# Replacements in a minibinder against a bacterial YdhG-like protein

Target, a bacterial YdhG-like domain-containing protein: MNPNPEVDLYLEQGCMRCRFGGTPDCKVHRWEDTLKALRAILLSSGLTEEVKWRQPCYTHQGRNLVIMSAFKEYCALNFLKGGLIEDRHGFLEKPGEHTQTGRQMRFRSADEVKASEAAIRDYIQQAVEIERVGKAAPPREAPELPMPDELLRKFDEMPELRRAFESLTPGRRRAYLLHFSAPKQSKTRAARVEKCIPMILEGKGLYDR

Starting design, a 77-residue minibinder: MKELIIKLRKLLAKNGLNPGPVSVPMQHAKEDPEEGLEMIKDFVRELLSNLEYYRKAYEKAGVDVEEIEKVGKEILK

The binder's second helix lies across target strands carrying Ile67 and Asn78, flanked by loops bearing Trp53, Phe71 and Leu80. Its third helix runs from a basic patch, formed by target Arg17, Lys27 and Arg54, to a helical region around target Leu178. All structures and binding outcomes described here are computed predictions, and none comes from an assay. Each round makes replacements in the best design so far and is compared with it.

Round 1. Lysine goes in place of Pro19, at the start of the binder's second helix, where the proline only grazes target Thr101. The variant ranks worse and is dropped. Lysine makes the same marginal contact, so the contacts do not explain the result. Proline may help by restraining the backbone where the helix begins.

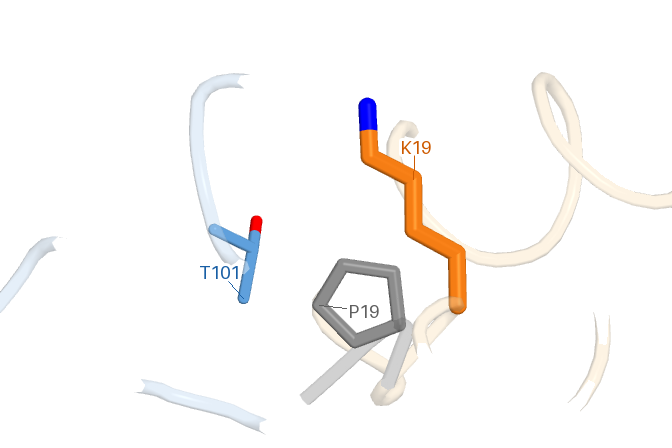
Lysine in place of Pro19 near target Thr101, with the old side chain gray, the new one orange and the target blue. Here and below, any dashes link polar atoms that lie close in one sampled model; the text follows the consensus of the predictions, so the two can differ.

Round 2. Tryptophan in place of Glu31 is combined with aspartate in place of Glu35. Both glutamates form salt bridges with target Lys27. Glu31, in the second helix, also rests against target Phe71 and Lys72 and hydrogen-bonds to the latter's backbone, while Glu35, in the third, contacts target Arg17 and Cys18. The pair ranks far worse. No reliable binding arrangement emerges, perhaps because charge pairing with Lys27 is disrupted, though the replacements cannot be judged separately.

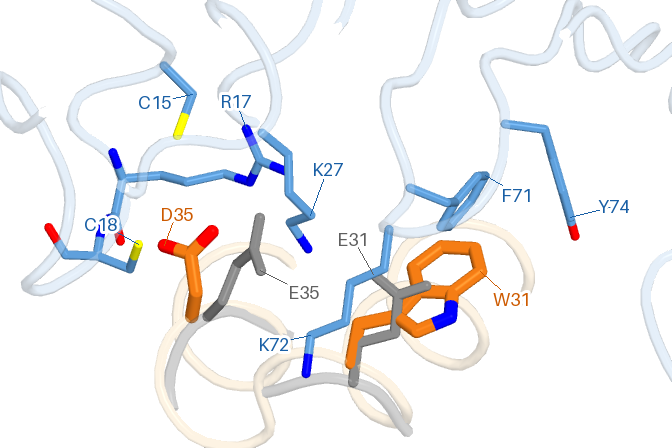
Tryptophan in place of Glu31 and aspartate in place of Glu35, overlaid on the earlier pose, with target Arg17, Lys27 and Phe71.

Round 3. Proline is tried in place of Glu31, the partner of target Lys27, Phe71 and Lys72. This design ranks far worse and cannot be placed on the target with confidence. Proline removes the negative charge and lacks a backbone amide hydrogen, so it may also distort the helix.

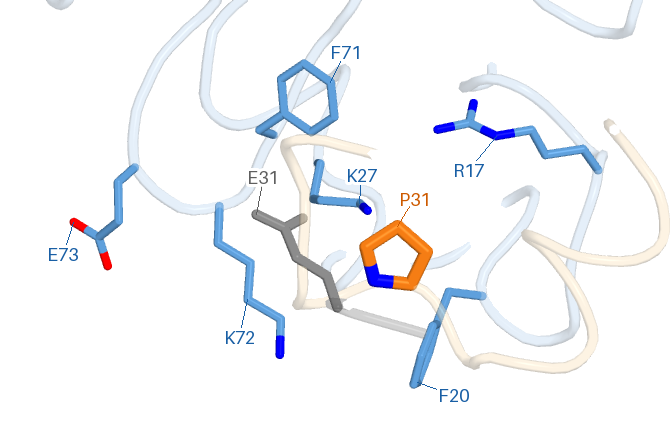
Proline in place of Glu31, overlaid on the earlier pose, with target Lys27, Phe71 and Lys72.

Round 4. The binder receives serine in place of His28 and lysine in place of Leu76. His28, in the second helix, hydrogen-bonds to target Arg17 and Gln55 and lies against Gln55 and Phe71; Leu76, in the fourth, touches target Tyr207. The result ranks far worse. Serine scarcely reaches Phe71, lysine finds no steady partner, and binder Val24 and Leu48 lose target Ile67 and Tyr207, respectively. Reduced packing at either site could be responsible.

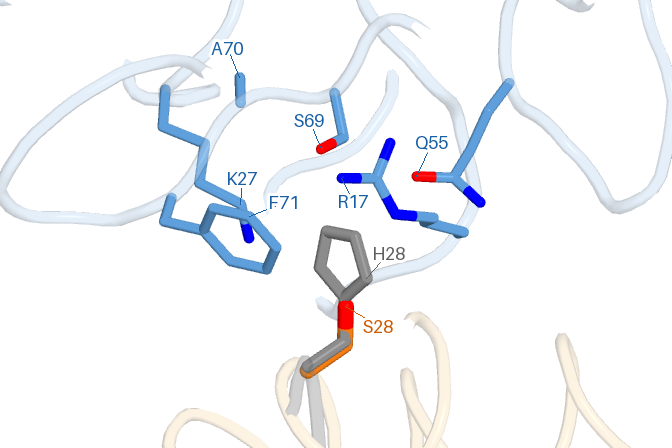
Serine in place of His28, with target Arg17, Gln55 and Phe71.

Round 5. Tryptophan goes in place of Asn18, a loop residue that touches target Leu80 and hydrogen-bonds to its backbone. The design ranks worse. Tryptophan holds no stable contact, and binder Val24 and Ala57 part from target Ile67 and Pro138, respectively. A compact amide probably suits this stretch of target backbone better than a bulky ring.

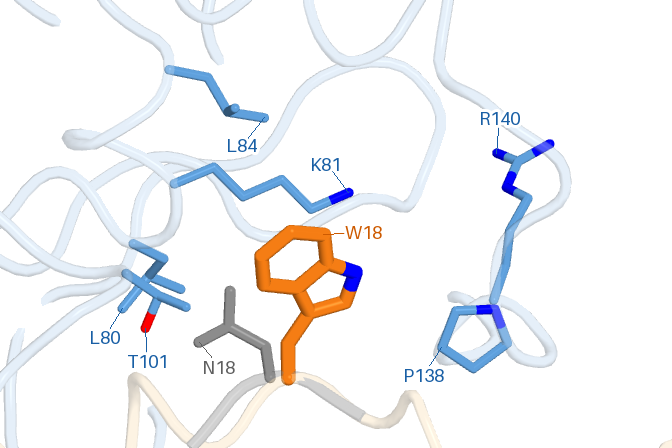
Tryptophan in place of Asn18, with target Leu80, Lys81 and Thr101.

Round 6. The third helix takes lysine in place of Arg45 and glutamine in place of Glu46. Arg45 pairs with target Asp208 while close to the like-charged Arg172; Glu46 forms a salt bridge with target Arg174 and a hydrogen bond with Trp53. Together they rank worse. Glutamine retains only the Trp53 bond and lysine has no lasting contact, while binder Asn18 loses target Leu80 and binder Asp42 loses Trp53. The missing charge pairs may contribute, but neither replacement is isolated.

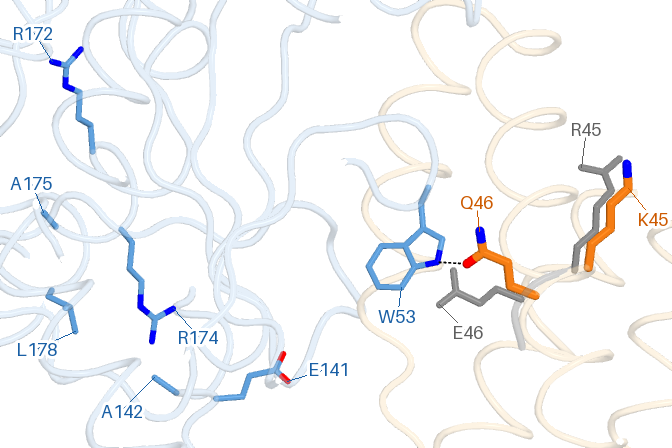
Lysine in place of Arg45 and glutamine in place of Glu46, with target Trp53, Arg172 and Arg174.

Round 7. Glutamine in place of Tyr53 accompanies arginine in place of Ala57, both in the third helix. The tyrosine covers target Leu178, Ser181 and Ala182, and the alanine meets target Pro138. This combination ranks worse. Neither new residue engages the target steadily, the binder shifts, and its Arg45 loses target Asp208. Flexible polar side chains seem ill suited to this largely nonpolar surface, although either might account for the decline.

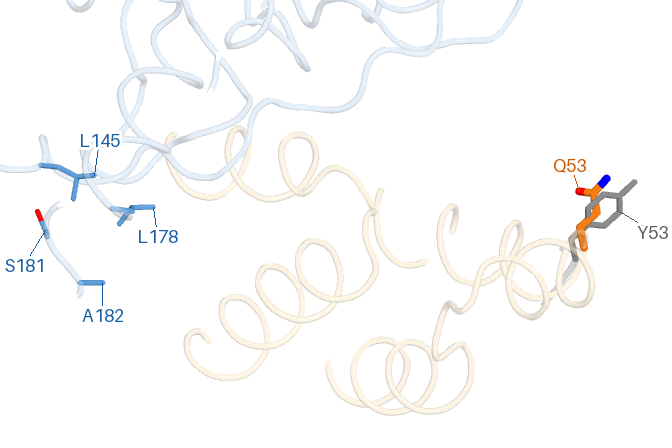
Glutamine in place of Tyr53, with target Leu145, Leu178, Ser181 and Ala182.

Round 8. Arginine in place of Glu31 reverses the charge of the residue paired with target Lys27 and lying against Phe71 and Lys72. It ranks far worse, with no dependable pose. Repulsion from the lysines is plausible, but the loss of the carboxylate, shared with the tryptophan and proline variants, is the simplest common explanation.

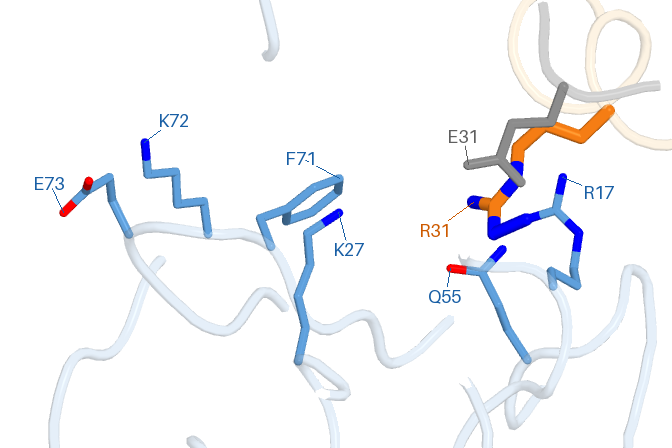
Arginine in place of Glu31, with target Lys27, Phe71 and Lys72.

Round 9. Aspartate is introduced in place of Gly20, which lightly brushes target Leu80 from early in the second helix. The variant ranks far worse. Aspartate hydrogen-bonds to target Thr101 and to the backbone of Thr101 and Gly102, but the binder moves and gives up packing against target Leu80, Ile67 and Gln55. Accommodating a charged group here apparently costs more than the new bonds return.

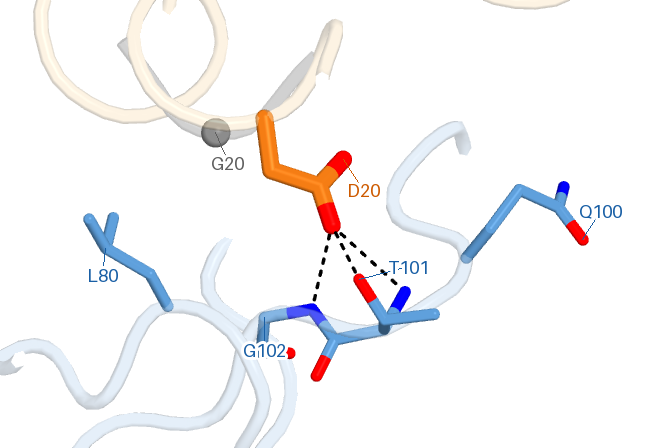
Aspartate in place of Gly20, with target Leu80, Thr101 and Gly102.

Round 10. Glutamate goes in place of His28, whose contacts are target Arg17, Gln55 and Phe71. It ranks worse, leaving the starting sequence as the best design so far. Glutamate pairs with target Lys27, and binder Glu35 with target Arg54, but the histidine's contacts vanish along with packing on target Ile67 and Pro138. As with serine, the likely deficit is a ring that both packs and hydrogen-bonds.

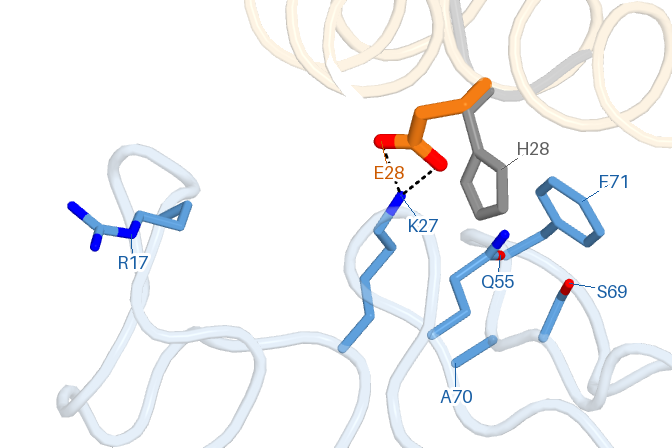
Glutamate in place of His28, with target Lys27, Gln55 and Phe71.

Round 11. Alanine is introduced in place of Gly20, which has only glancing contact with target Leu80. The design ranks better and becomes the best design so far. The added methyl group settles against Leu80, while binder Asn18 stops packing there. Alanine probably supplies nonpolar contact without aspartate's need for polar partners, and it also favors a helix more than glycine does.

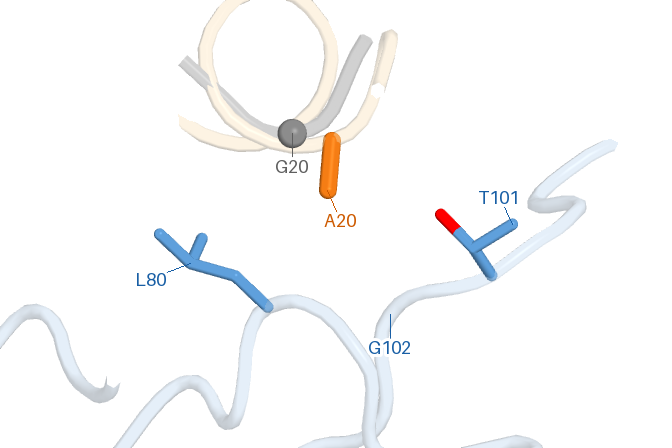
Alanine in place of Gly20, with target Leu80, Thr101 and Gly102.

Round 12. The Ala20 design receives phenylalanine in place of Val24 and leucine in place of Phe43. Val24, in the second helix, sits against target Asn78, and Phe43, in the third, against target Trp53. The variant ranks far worse, and its placement on the target is uncertain. Crowding near Asn78 or loss of aromatic packing on Trp53 could be the cause, but no reliable contacts are available to decide.

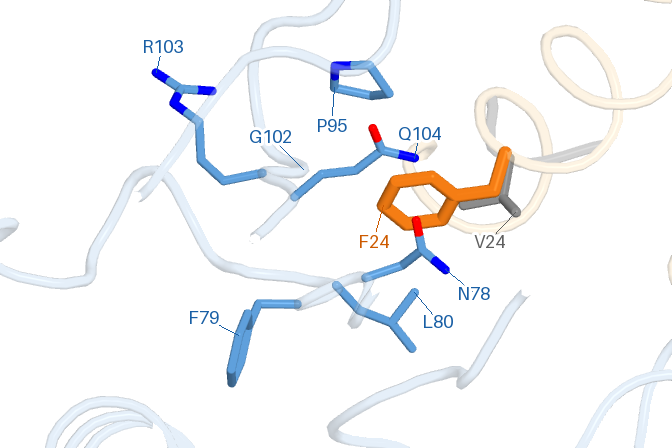
Phenylalanine in place of Val24, with target Asn78, Leu80 and Gln104.

Round 13. Valine in place of Met39 and methionine in place of Tyr58 alter widely separated parts of the third helix. Met39 lies along target Arg54 and Gln55; Tyr58 contacts target Pro138 and Pro139 and hydrogen-bonds to the latter's backbone. The pair ranks far worse. Valine meets target Arg17 and Trp53 instead, the new methionine has no steady contact, and the shifted binder loses salt bridges to target Arg174 and Asp208. Either replacement may have unseated the helix.

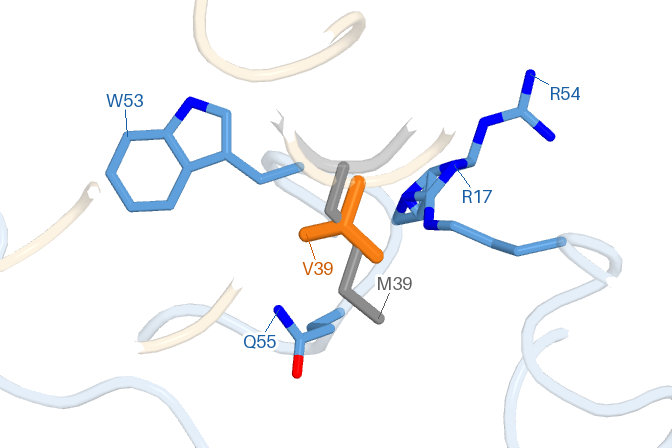
Valine in place of Met39, with target Arg17, Trp53, Arg54 and Gln55.

Round 14. Phenylalanine goes in place of both Pro25 and Tyr54. Pro25, within the second helix, has no stable target contact, and Tyr54, in the third, now touches target Pro143. This design ranks far better, and both replacements are carried forward with Ala20. Phe25 reaches target Trp53 and Ile67, and Phe54 rests on target Ala142 and Leu178, while binder Pro21 and Leu76 release target Trp53 and Tyr207, respectively. Added hydrophobic packing and removal of a mid-helix proline are plausible reasons, though each replacement's share is unknown.

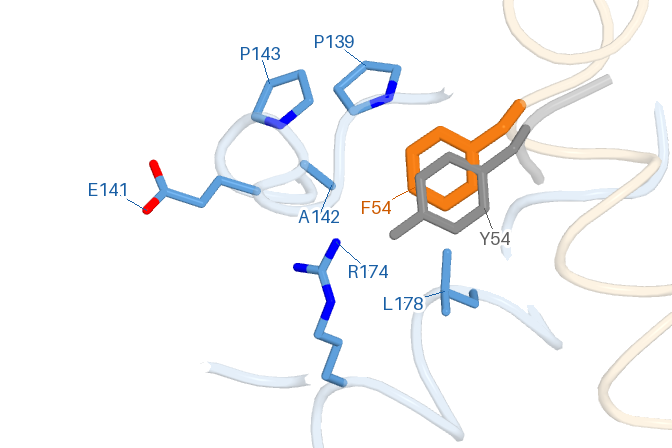
Phenylalanine in place of Tyr54, with target Ala142, Pro143 and Leu178.

Round 15. Aspartate is tried in place of Met39, which in the new design leans on target Arg54. It ranks far worse. Aspartate forms salt bridges with target Arg17 and Arg54, but binder Glu38 and Asp42 lose theirs to Arg54, and binder His28 loses a hydrogen bond to target Ser69. The extra acid appears to compete for an arginine that is already paired. Like valine, it also lacks methionine's long nonpolar reach.

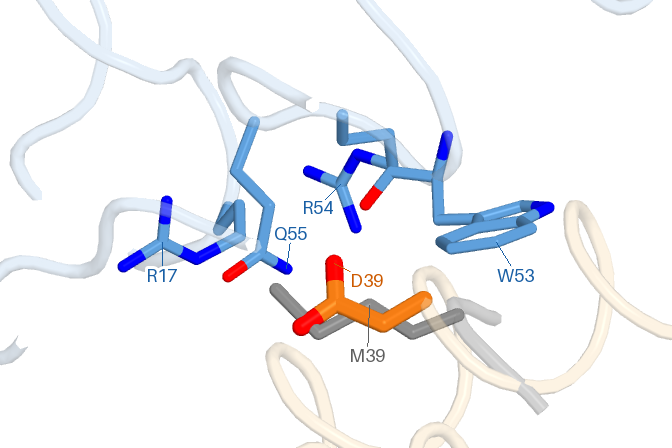
Aspartate in place of Met39, with target Arg17, Arg54 and Gln55.

Round 16. Aspartate in place of Glu52 shortens a third-helix side chain that touches target Ala182 and pairs with Arg192. The ranking is essentially unchanged, and glutamate is retained. Aspartate makes no steady contact with the target, which suggests that this salt bridge contributes little to predicted binding.

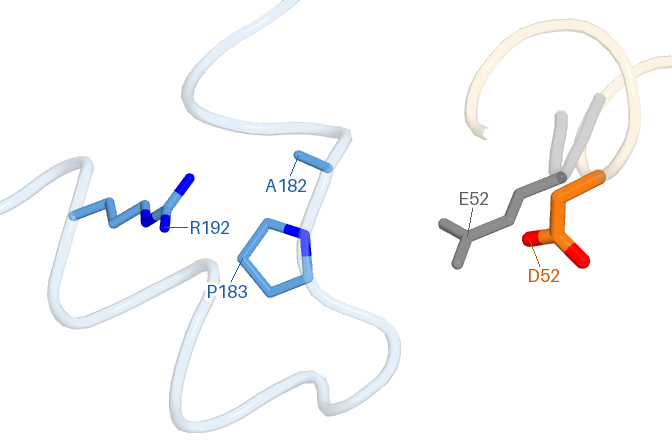
Aspartate in place of Glu52, with target Ala182, Pro183 and Arg192.

Round 17. Valine in place of Gln27 is paired with leucine in place of Glu46. Gln27, in the second helix, contacts target Phe71 and hydrogen-bonds to Tyr74 and Gln104; Glu46 hydrogen-bonds to target Trp53. The combination ranks worse. Valine touches target Phe71 and Pro95, and leucine touches Trp53, while binder Glu52 and Tyr53 lose target Arg192 and Ser181, respectively. Nonpolar contact probably fails to repay the lost hydrogen bonds at one or both positions.

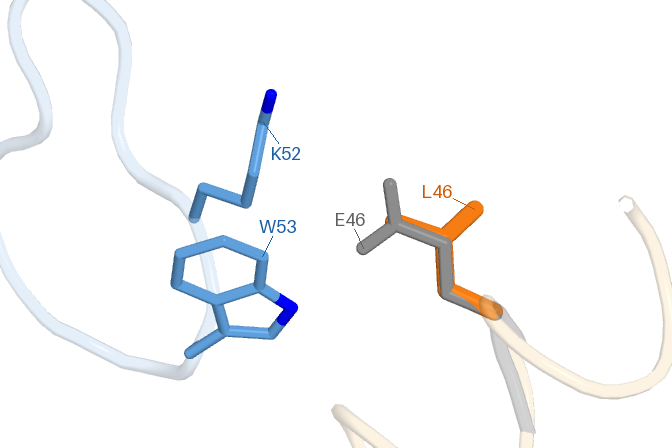
Leucine in place of Glu46, with the earlier binder overlaid on the new pose beside target Lys52 and Trp53.

Round 18. Valine goes in place of Phe43, whose ring lies against target Trp53. The variant ranks worse and is set aside. Valine still touches Trp53, binder Pro21 regains it, and binder Phe25 takes over packing on target Gln55 from binder His28. These changes do not clearly explain the result; the smaller side chain may fill the space less well and favor the helix less.

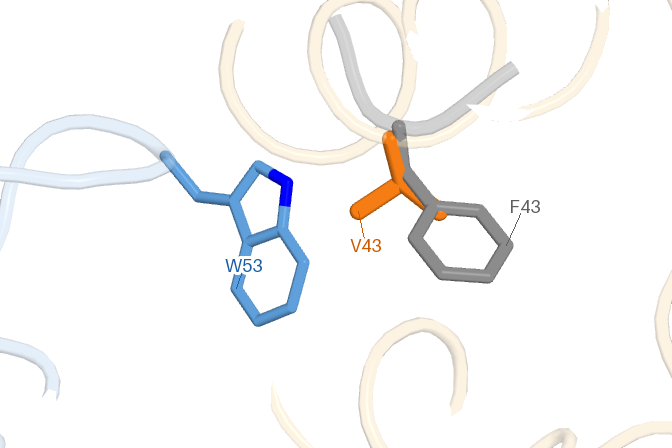
Valine in place of Phe43, with target Trp53.

The best design overall comes from round 14, with alanine in place of Gly20 and phenylalanine in place of Pro25 and Tyr54. It ranks far better than the start, and its interface is predicted with confidence.

Final design: MKELIIKLRKLLAKNGLNPAPVSVFMQHAKEDPEEGLEMIKDFVRELLSNLEYFRKAYEKAGVDVEEIEKVGKEILK

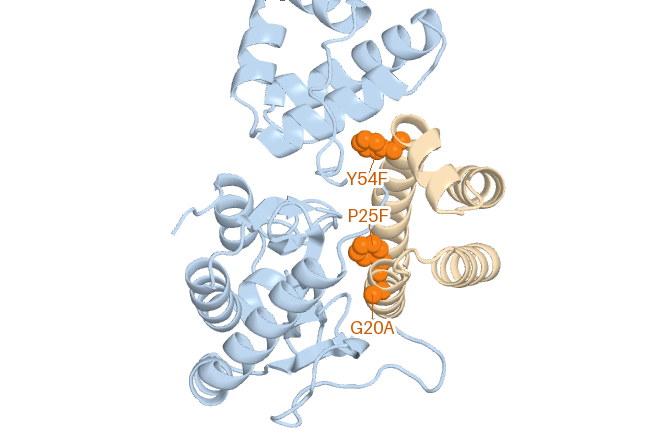
The final complex, with the target pale blue, the binder pale orange and side chains that differ from the start as orange spheres.

The predictions favor a binder that covers the target's nonpolar patches with side chains of suitable size. Binder position 20 suits a small alanine against target Leu80, and position 43 suits phenylalanine against target Trp53. Binder Phe25, on target Trp53 and Ile67, and binder Phe54, on target Ala142 and Leu178, are favored as a pair. Binder Met39 is best left long and uncharged beside target Arg54. Keeping binder Val24, Tyr53 and Tyr58 is also supported, though only by combined replacements.

Among polar positions, the predictions most clearly favor binder Glu31 facing target Lys27 and Lys72, binder His28 beside target Gln55 and Phe71, and binder Asn18 at the backbone of target Leu80. Hydrogen bonding from binder Gln27 and Glu46 has less direct support, and position 52 tolerates a shorter acid. The predictions disfavor removing the charge at binder position 31, putting lysine in place of Pro19, or adding acids at positions 20, 28 and 39, where new polar contacts come at the expense of existing ones.